Redesigning a Minibinder Against an Archaeal Pseudouridine Synthase

The target is a pseudouridine synthase from Candidatus Bathyarchaeota archaeon, possibly a single domain of it.

Target sequence: MIITDIQKIRSIANYQFGKGAGAILFDNNVKLVKSPATGRIRYIYDGLGNLIASIRSYDGLLALALEGGRRLLKSFPPLKLRVVVNDVAREYILRGNDVFSKFVVNADEYIRPGQEVIVIDKIDNLLAVGKSILAGYEMKYFKSGIAVKVRHHQESNLKS

Starting binder, the first baseline: DEEEDEAEDQAALAGLTAAERAKAFGALRAMGFDPENPDDFAGMTEDQLVPFLAFVAEFLADQLDEASKERVYRALLARYLRIIRRHARRQQ

The two are predicted to dock like this:
Amino acid sequence: MIITDIQKIRSIANYQFGKGAGAILFDNNVKLVKSPATGRIRYIYDGLGNLIASIRSYDGLLALALEGGRRLLKSFPPLKLRVVVNDVAREYILRGNDVFSKFVVNADEYIRPGQEVIVIDKIDNLLAVGKSILAGYEMKYFKSGIAVKVRHHQESNLKS
Amino acid sequence: DEEEDEAEDQAALAGLTAAERAKAFGALRAMGFDPENPDDFAGMTEDQLVPFLAFVAEFLADQLDEASKERVYRALLARYLRIIRRHARRQQ
Repeated sequence: MIITDIQKIRSIANYQFGKGAGAILFDNNVKLVKSPATGRIRYIYDGLGNLIASIRSYDGLLALALEGGRRLLKSFPPLKLRVVVNDVAREYILRGNDVFSKFVVNADEYIRPGQEVIVIDKIDNLLAVGKSILAGYEMKYFKSGIAVKVRHHQESNLKS
Repeated sequence: DEEEDEAEDQAALAGLTAAERAKAFGALRAMGFDPENPDDFAGMTEDQLVPFLAFVAEFLADQLDEASKERVYRALLARYLRIIRRHARRQQ
């Protein structure tokens, strides 16, 4: 039985983000870029050239880009995989800064440390994607340090 | 000791008017930080503190002129950088 590269990355996504995530993230039009050194899949783009996700070399799991976050945000039920920040923190995060735990007003309690997460404002607008430092159930109660290490952020005041 | 630490942290603010201090502290509280609780800031790195305090000063743009924003930025930086460095020394 031959497993296609698309089936492989969908399987990784399903493992990492839950049932159905692979189909949400990766349609049949995705473009894969492989490492020339190893031949392994490295980057996954949509048909328009937007990065959806990359594959982390150290564990083979996905790191989300903004388009990946947008696709999950659109399809996942409310709060799932989300870290919700207060209104004044919105612009700070749009400058590419990390999410302090003090900013968090709500979060998916099932987020595990190290998991890829979606940072949103109170009305479910995507601000950033990155890696959780805290467990989701800790974020509203631990008021020191970084809750999310931001990898990619939405642009503010820029549409060129 | 704690009394010396608090006095030094307060002295960093000496260049601010009462109004400037109140606005700076209000901005920090609006962002979820208690300006009088060192523990709220001790978990930051210096590389995180600088862009955060620059943002705080710019958050006040409608309330302070450029000179006041610069004074607020410098005073808050002096105060919280000392807090971060003091905390780091005590962990060695």

Every structure described here is a computed model, and every gain, loss or neutral result is likewise a computational estimate, not a measurement.

The first mutant carries two edits in the binder: methionine 31 to leucine and alanine 54 to arginine. Met31, on the second helix, rests against the target's Val88, while Ala54, on the third helix, has no steady contact with the target. Methionine 31 to leucine with alanine 54 to arginine, predicted call: better, by a wide margin. Leu31 still covers Val88 and now also reaches Ala89 and Phe103, and its backbone hydrogen-bonds to Asn86. The neighbouring Ala30 settles on Val88 as well. Arg54 touches nothing steadily, so the contacts point to leucine's compact, greasy side chain as the likelier source of the gain, though the two edits were not separated. Both enter the baseline.

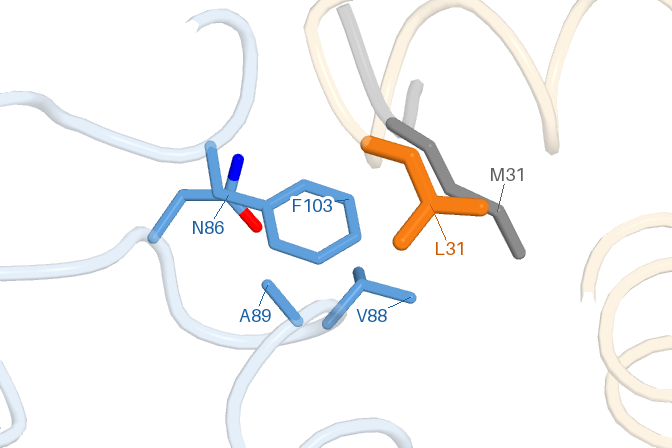
Close-up of methionine 31 to leucine, with the old side chain in gray, the new one in orange and the target's Asn86, Val88, Ala89 and Phe103 in blue. Throughout, dashed lines are the polar contacts of just the one model drawn; the text goes by what most predictions agree on, which may be fewer bonds.

The next mutant has one edit, glycine 15 to aspartate. Gly15 lies away from the interface and has no steady contact with the target. Glycine 15 to aspartate is predicted to be probably indistinguishable from the baseline. Asp15 makes no steady contact either, which fits a position too remote for its new charge to matter much. The edit is not carried forward.

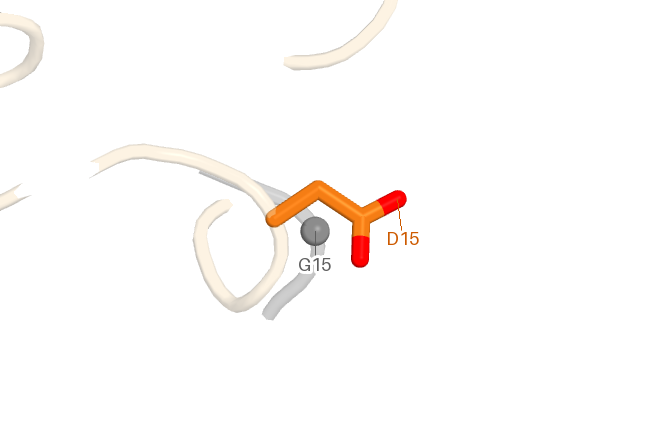
Close-up of glycine 15 to aspartate, where no target residue is near enough to be drawn.

Two edits come together next: glycine 43 to phenylalanine's opposite in character, aspartate, and glutamate 58 to phenylalanine. Gly43, in a loop, lightly brushes the target's Ser144 and Gly145; Glu58, on the third helix, lies near Arg95 with only slight contact. For the binder in complex with the target, this pair is predicted to be a strongly affinity-reducing change. The model gives no dependable placement for the mutant, so new contacts cannot be read. Replacing a negative residue beside a positive arginine with a neutral ring may contribute, but the edit at 43 could matter just as much. The baseline stands.

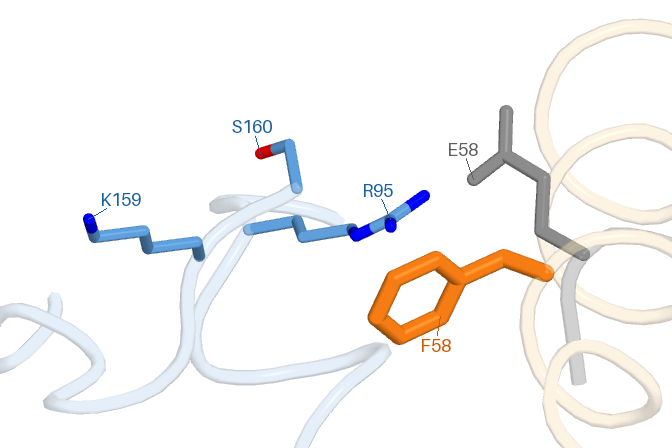
Close-up of glutamate 58 to phenylalanine, with the target's Arg95, Lys159 and Ser160.

The following mutant changes three positions on the third helix: phenylalanine 55 to tyrosine, glutamate 58 to arginine and phenylalanine 59 to aspartate. In the baseline, Phe55 lies against the target's Glu91, Tyr92 and Arg95, Glu58 sits close to Arg95, and Phe59 covers Val88. What the three edits produce, where the target is concerned, is predicted to be much weaker binding. Again the model does not settle on a trustworthy arrangement. A plausible inference is that a charged aspartate suits greasy Val88 poorly and that arginine 58 would repel Arg95, but the share of each edit is unknown. None is kept.

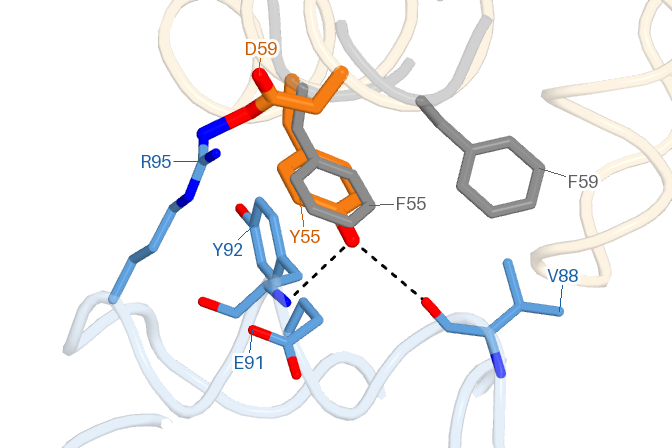
Close-up of phenylalanine 55 to tyrosine and phenylalanine 59 to aspartate, with the target's Val88, Glu91, Tyr92 and Arg95.

Three more edits follow: aspartate 39 to glutamate, aspartate 40 to asparagine and phenylalanine 55 to histidine. Asp39 grazes the target's Ser144. Asp40, in the same loop, lies against Lys102 and forms a salt bridge with it, and Phe55 has the contacts just described. Predicted call for the trio: worse, and by a large margin. The binder's placement is too uncertain for its contacts to be interpreted. Asparagine 40 has no charge with which to answer Lys102, which is one likely cost, and histidine 55 is a more polar ring than phenylalanine. The baseline is unchanged.

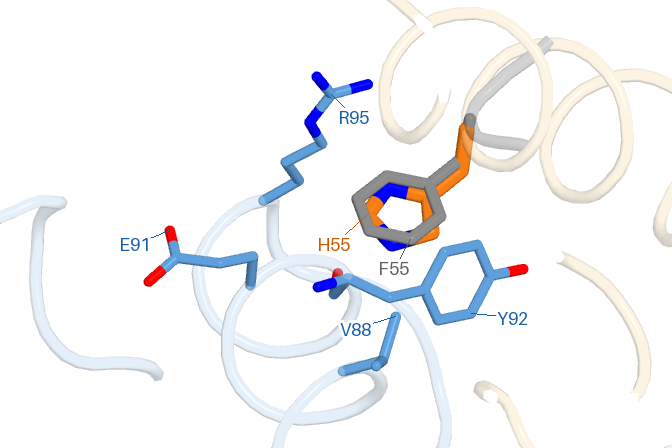
Close-up of phenylalanine 55 to histidine, with the variant laid onto the earlier design's pose beside the target's Val88, Glu91, Tyr92 and Arg95.

The next mutant pairs phenylalanine 33 to tyrosine with methionine 44 to serine. Both positions are in loops. Phe33 lies against the target's Phe100, Lys102 and Phe103, and Met44 covers Phe100. The pair is flagged as probably far looser than the baseline, according to the prediction. No reliable pose emerges. Serine is small and polar, so it probably leaves Phe100 poorly covered; whether the added hydroxyl at 33 also hurts cannot be separated out. Neither edit is adopted.

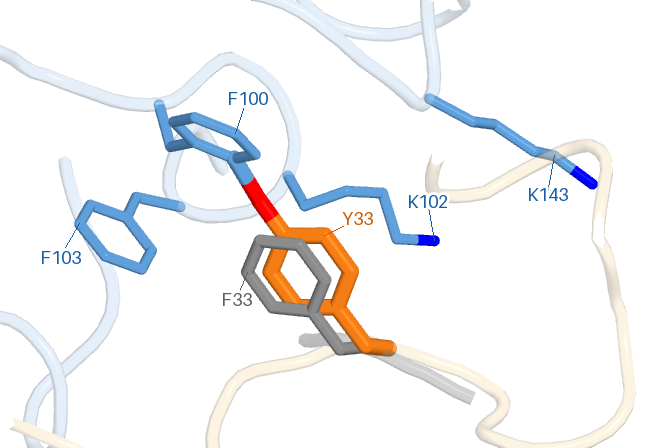
Close-up of phenylalanine 33 to tyrosine, with the target's Phe100, Lys102, Phe103 and Lys143.

Now come alanine 30 to leucine, phenylalanine 33 to isoleucine and glutamate 58 to arginine. Ala30 sits on the target's Val88, Phe33 spans Phe100, Lys102 and Phe103, and Glu58 is near Arg95. For the binder in complex with the target, this combination is predicted to be an affinity-reducing change of large size. The modelled interface is not defined well enough to list contacts. Two positive side chains facing each other at Arg95 would be unfavorable, though the larger residue at 30 and the lost ring at 33 are equally open explanations. The baseline remains as it was.

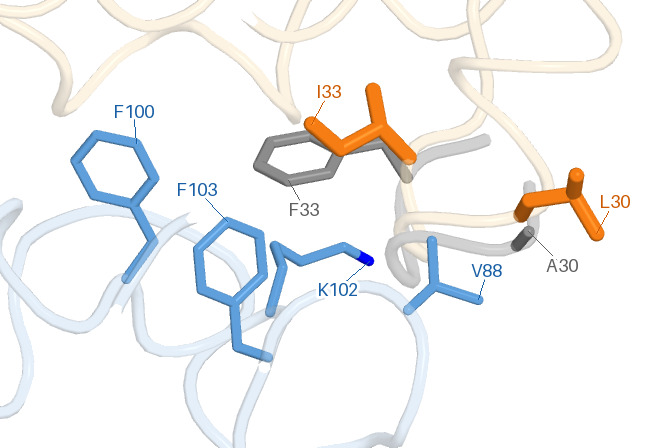
Close-up of phenylalanine 33 to isoleucine and alanine 30 to leucine, with the target's Val88, Phe100, Lys102 and Phe103.

The next mutant carries phenylalanine 59 to tyrosine and glutamate 70 to arginine. Phe59 covers the target's Val88, while Glu70, on the fourth helix, has no steady contact with the target. What these edits produce, where the target is concerned, is predicted to be tighter binding. Tyr59 keeps the contact with Val88, and Arg70 stays clear of the target. The ring is evidently compatible with this spot in the model, but the listed contacts do not explain why the mutant improves. Both edits join the baseline.

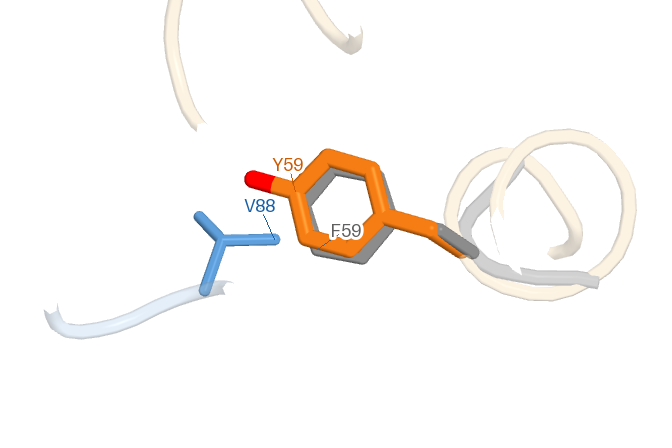
Close-up of phenylalanine 59 to tyrosine, with the target's Val88.

Glutamate 36 to phenylalanine and glutamate 58 to histidine are tried together. Glu36, in a loop, has no steady contact with the target; Glu58 now forms a salt bridge with the target's Arg95. Glutamate 36 to phenylalanine with glutamate 58 to histidine, predicted call: worse. Phe36 finds no steady partner. His58 hydrogen-bonds to Arg95 and lies against it, but a histidine, usually neutral near physiological pH, probably does not replace the charge pairing that glutamate offers. The baseline keeps both glutamates.

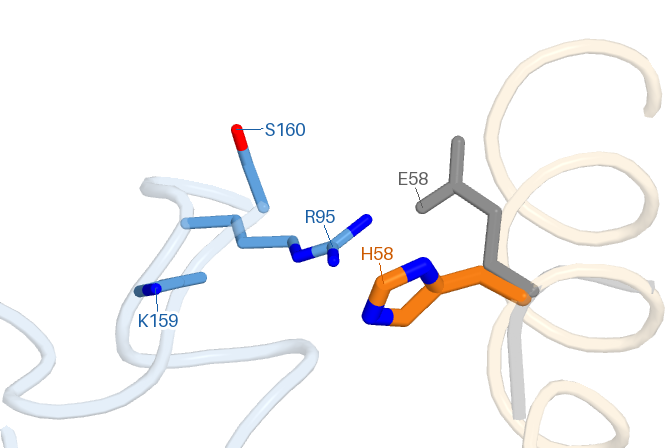
Close-up of glutamate 58 to histidine, with the target's Arg95, Lys159 and Ser160.

Two larger aromatic side chains are introduced next: alanine 30 to phenylalanine and phenylalanine 33 to tryptophan. Ala30 touches the target's Val88, and Phe33 touches Phe100, Lys102 and Phe103. The model flags this mutant as probably much looser than the baseline. Phe30 and Trp33 keep all of those contacts, and Gly32 gains a backbone hydrogen bond to Lys102. Between them, however, Leu31 loses its backbone hydrogen bond to Asn86 and its contacts with Ala89 and Phe103. The added bulk probably displaces Leu31, though which edit does so is unclear. Neither is kept.

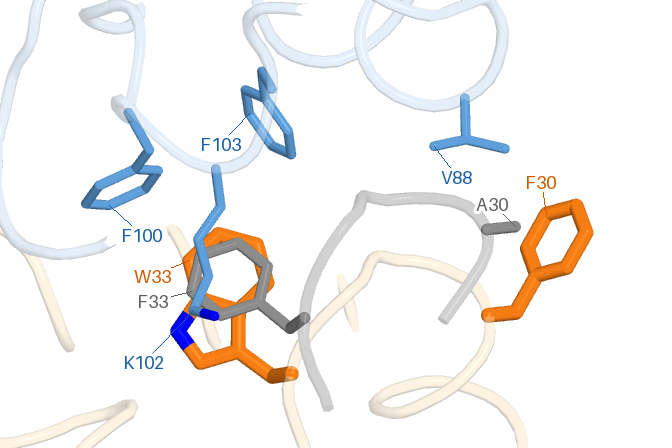
Close-up of phenylalanine 33 to tryptophan and alanine 30 to phenylalanine, with the target's Val88, Phe100, Lys102 and Phe103.

The next mutant combines glycine 32 to tyrosine with tyrosine 59 to methionine. Gly32, in the loop after the second helix, comes lightly against the target's Asn86 and Lys102; Tyr59 covers Val88. For the binder in complex with the target, the pair is predicted to be a markedly affinity-reducing change. The model cannot place the mutant with confidence. A large side chain where glycine had none may not fit so close to the target, but the loss of the ring at 59 is confounded with it. The baseline holds.

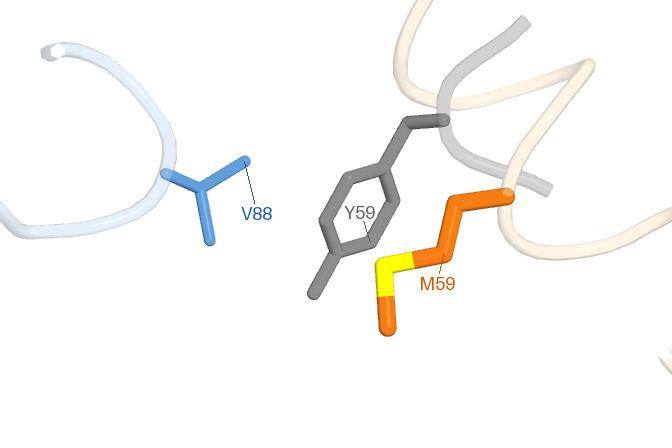
Close-up of tyrosine 59 to methionine, with the variant laid onto the earlier design's pose beside the target's Val88.

A single edit follows, alanine 27 to valine. Ala27, on the second helix, has no steady contact with the target. What alanine 27 to valine produces, where the target is concerned, is predicted to be tighter binding. Val27 comes into slight contact with Val88, and the backbone of Ala30 gains a hydrogen bond to Asn86. A little more greasy surface near Val88 is a reasonable explanation, and here no other edit shares the credit. Valine 27 enters the baseline.

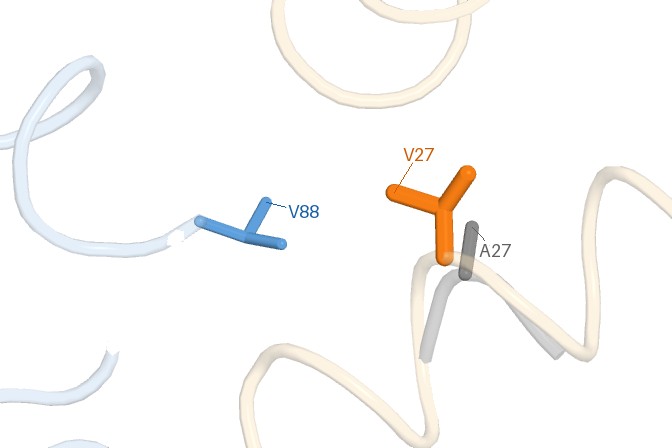
Close-up of alanine 27 to valine, with the target's Val88.

Leucine 31 to histidine, glycine 32 to glutamine and phenylalanine 52 to valine come next. Leu31 holds the target's Val88, Ala89 and Phe103 and bonds through its backbone to Asn86. Gly32 brushes Asn86 and Lys102, and Phe52, on the third helix, lies against Tyr92, Phe100 and Phe103. Predicted call for the three edits: worse, by a wide margin. The contacts are lost to an uncertain pose. A polar ring at 31 and a much smaller side chain at 52 would each be expected to weaken greasy packing, but their effects are not separated. The baseline is retained.

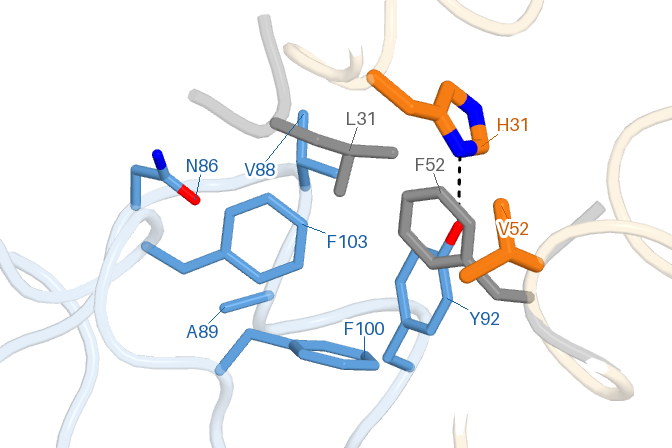
Close-up of leucine 31 to histidine and phenylalanine 52 to valine, with the target's Asn86, Val88, Ala89, Tyr92, Phe100 and Phe103.

The next mutant returns arginine 54 to alanine and changes tyrosine 59 to serine. Arg54 has no steady contact with the target, and Tyr59 covers Val88. The prediction flags the pair as probably far looser than the baseline. Ser59 has no steady contact with the target, and Phe55 also loses its hold on Val88. Serine is probably too small and polar to replace the ring, although arginine 54 could contribute in a way the contacts do not show. Arginine 54 and tyrosine 59 stay.

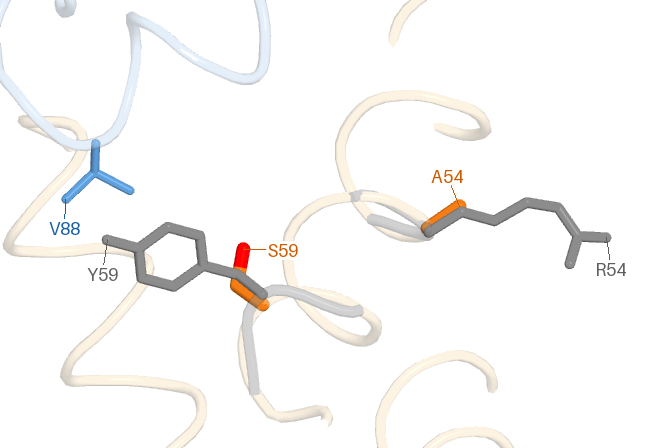
Close-up of tyrosine 59 to serine and arginine 54 to alanine, with the target's Val88.

One edit is tested alone here: leucine 31 to glutamate. Leu31 still lies against the target's Val88, Ala89 and Phe103, with its backbone bonded to Asn86. For the binder in complex with the target, the leucine 31 to glutamate variant is predicted to be an affinity-reducing change, and a large one. The model offers no dependable arrangement for it. The likely reason is a negative charge placed among greasy target residues, and no second edit clouds the result. Leucine 31 remains in the baseline.

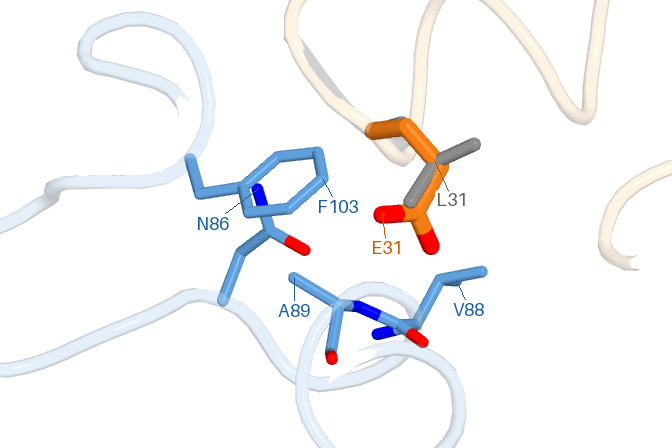
Close-up of leucine 31 to glutamate, with the variant laid onto the earlier design's pose beside the target's Asn86, Val88, Ala89 and Phe103.

Three edits now arrive together: phenylalanine 33 to leucine, methionine 44 to leucine and glutamine 48 to asparagine. Phe33 touches the target's Phe100, Lys102 and Phe103, while Met44 and Gln48 both lie against Phe100. What they produce together, where the target is concerned, is predicted to be tighter binding. Leu33 keeps only Lys102, Leu44 keeps Phe100, and Asn48 grazes Tyr92 and Phe100. Elsewhere, Glu58 gains a salt bridge with Arg95, while Ala30 loses its backbone hydrogen bond to Asn86 and Phe52 loses Phe103. The new charge pairing may help, but with contacts both gained and lost, the improvement is not clearly explained. All three edits enter the baseline.

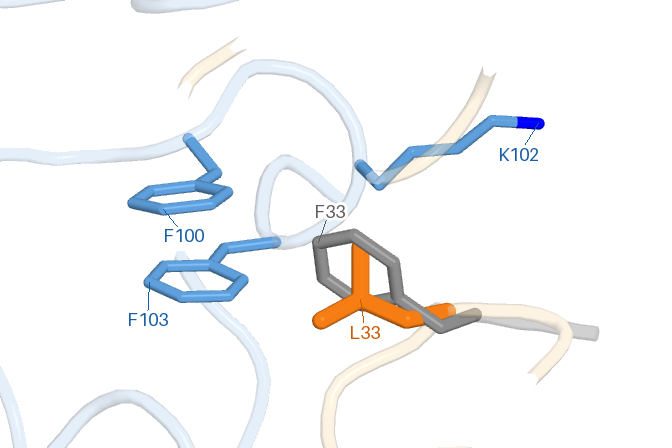
Close-up of phenylalanine 33 to leucine, with the target's Phe100, Lys102 and Phe103.

The next mutant carries leucine 31 to glutamine and glutamate 58 to aspartate. Leu31 has its usual contacts with the target's Val88, Ala89 and Phe103 and its backbone bond to Asn86; Glu58 forms the salt bridge with Arg95. Leucine 31 to glutamine with glutamate 58 to aspartate, predicted call: much worse. No contacts can be read with confidence. Glutamine is uncharged but still polar, a probable mismatch for the greasy surface under position 31. Aspartate keeps the charge on a shorter side chain, and its share of the loss is unknown. The baseline does not change.

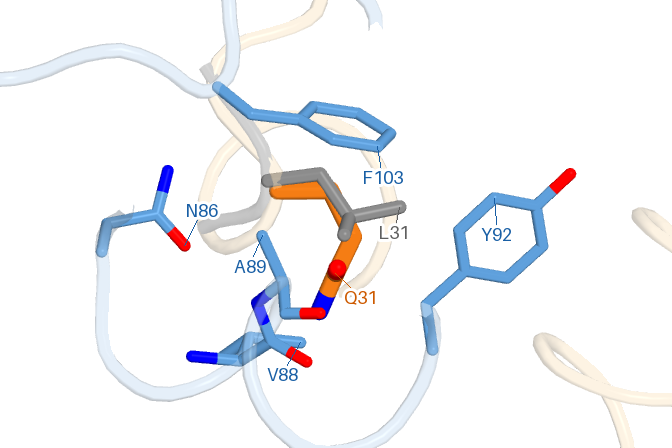
Close-up of leucine 31 to glutamine, with the variant laid onto the earlier design's pose beside the target's Asn86, Val88, Ala89, Tyr92 and Phe103.

Another mutant joins alanine 42 to tyrosine with phenylalanine 55 to tyrosine. Ala42, in a loop, lightly touches the target's Ser144 and Gly145, and Phe55 lies against Val88, Glu91, Tyr92 and Arg95. The pair is flagged, as a prediction, as probably far looser than the baseline. Tyr42 makes the same slight contacts as alanine did. Tyr55 keeps Glu91, Tyr92 and Arg95, and its side chain hydrogen-bonds to the backbone of Val88 in place of the earlier packing there. So modest a change in contacts does not account for so large a predicted loss. Neither edit is kept.

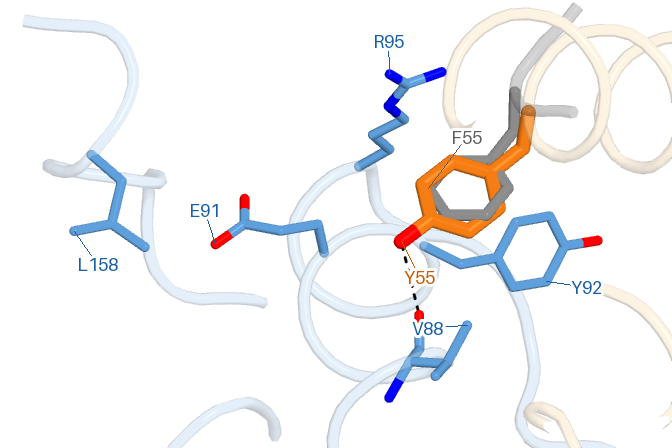
Close-up of phenylalanine 55 to tyrosine, with the target's Val88, Glu91, Tyr92, Arg95 and Leu158.

The overall best is therefore the baseline that took in leucine 33, leucine 44 and asparagine 48, on top of valine 27, leucine 31, arginine 54, tyrosine 59 and arginine 70. It is predicted to bind far better than the starting design, and its modelled interface is confident.

Final binder: DEEEDEAEDQAALAGLTAAERAKAFGVLRALGLDPENPDDFAGLTEDNLVPFLRFVAEYLADQLDEASKRRVYRALLARYLRIIRRHARRQQ

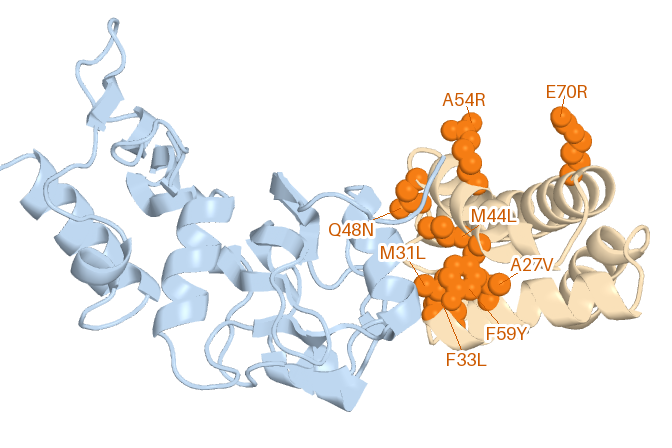
The whole final complex, with the target in pale blue, the binder in pale orange and the side chains that differ from the start shown as orange spheres.

What the predictions favor, first of all, is a greasy contact surface on the binder's second and third helices. Position 31 is the clearest case: leucine serves Val88, Ala89 and Phe103, and glutamate alone is enough to cause a large predicted loss. Histidine and glutamine also fare badly there, though alongside other edits. Nearby, valine at 27 is favored on its own evidence. Alanine at 30 and glycine at 32 are best left small, since every larger residue tried at either position came with a large predicted loss, always in company.

On the third helix, position 59 favors an aromatic ring over Val88. Tyrosine is in the best design, while aspartate, methionine and serine all appear in poor combinations. Phenylalanine is the safest choice at 55, where tyrosine and histidine did badly in mixed mutants, and at 52, where only valine was tried. Leucine is favored at 33 and 44 as part of a set of three. Greasiness alone is not a sufficient guide at 33, because isoleucine and tryptophan both sat in losing combinations.

Charge matters at the edges. Glutamate at 58 suits Arg95, and phenylalanine, arginine, histidine and aspartate all accompanied predicted losses. Aspartate at 40 suits Lys102, although its only replacement, asparagine, was tested with two other edits. The things to avoid are polar or charged side chains facing Val88, Ala89 and Phe103, positive charge facing Arg95, and extra bulk around Leu31. Changes far from the target, such as the one at 15, are expected to matter little, but the unexplained results above are a reminder that contacts do not tell the whole story.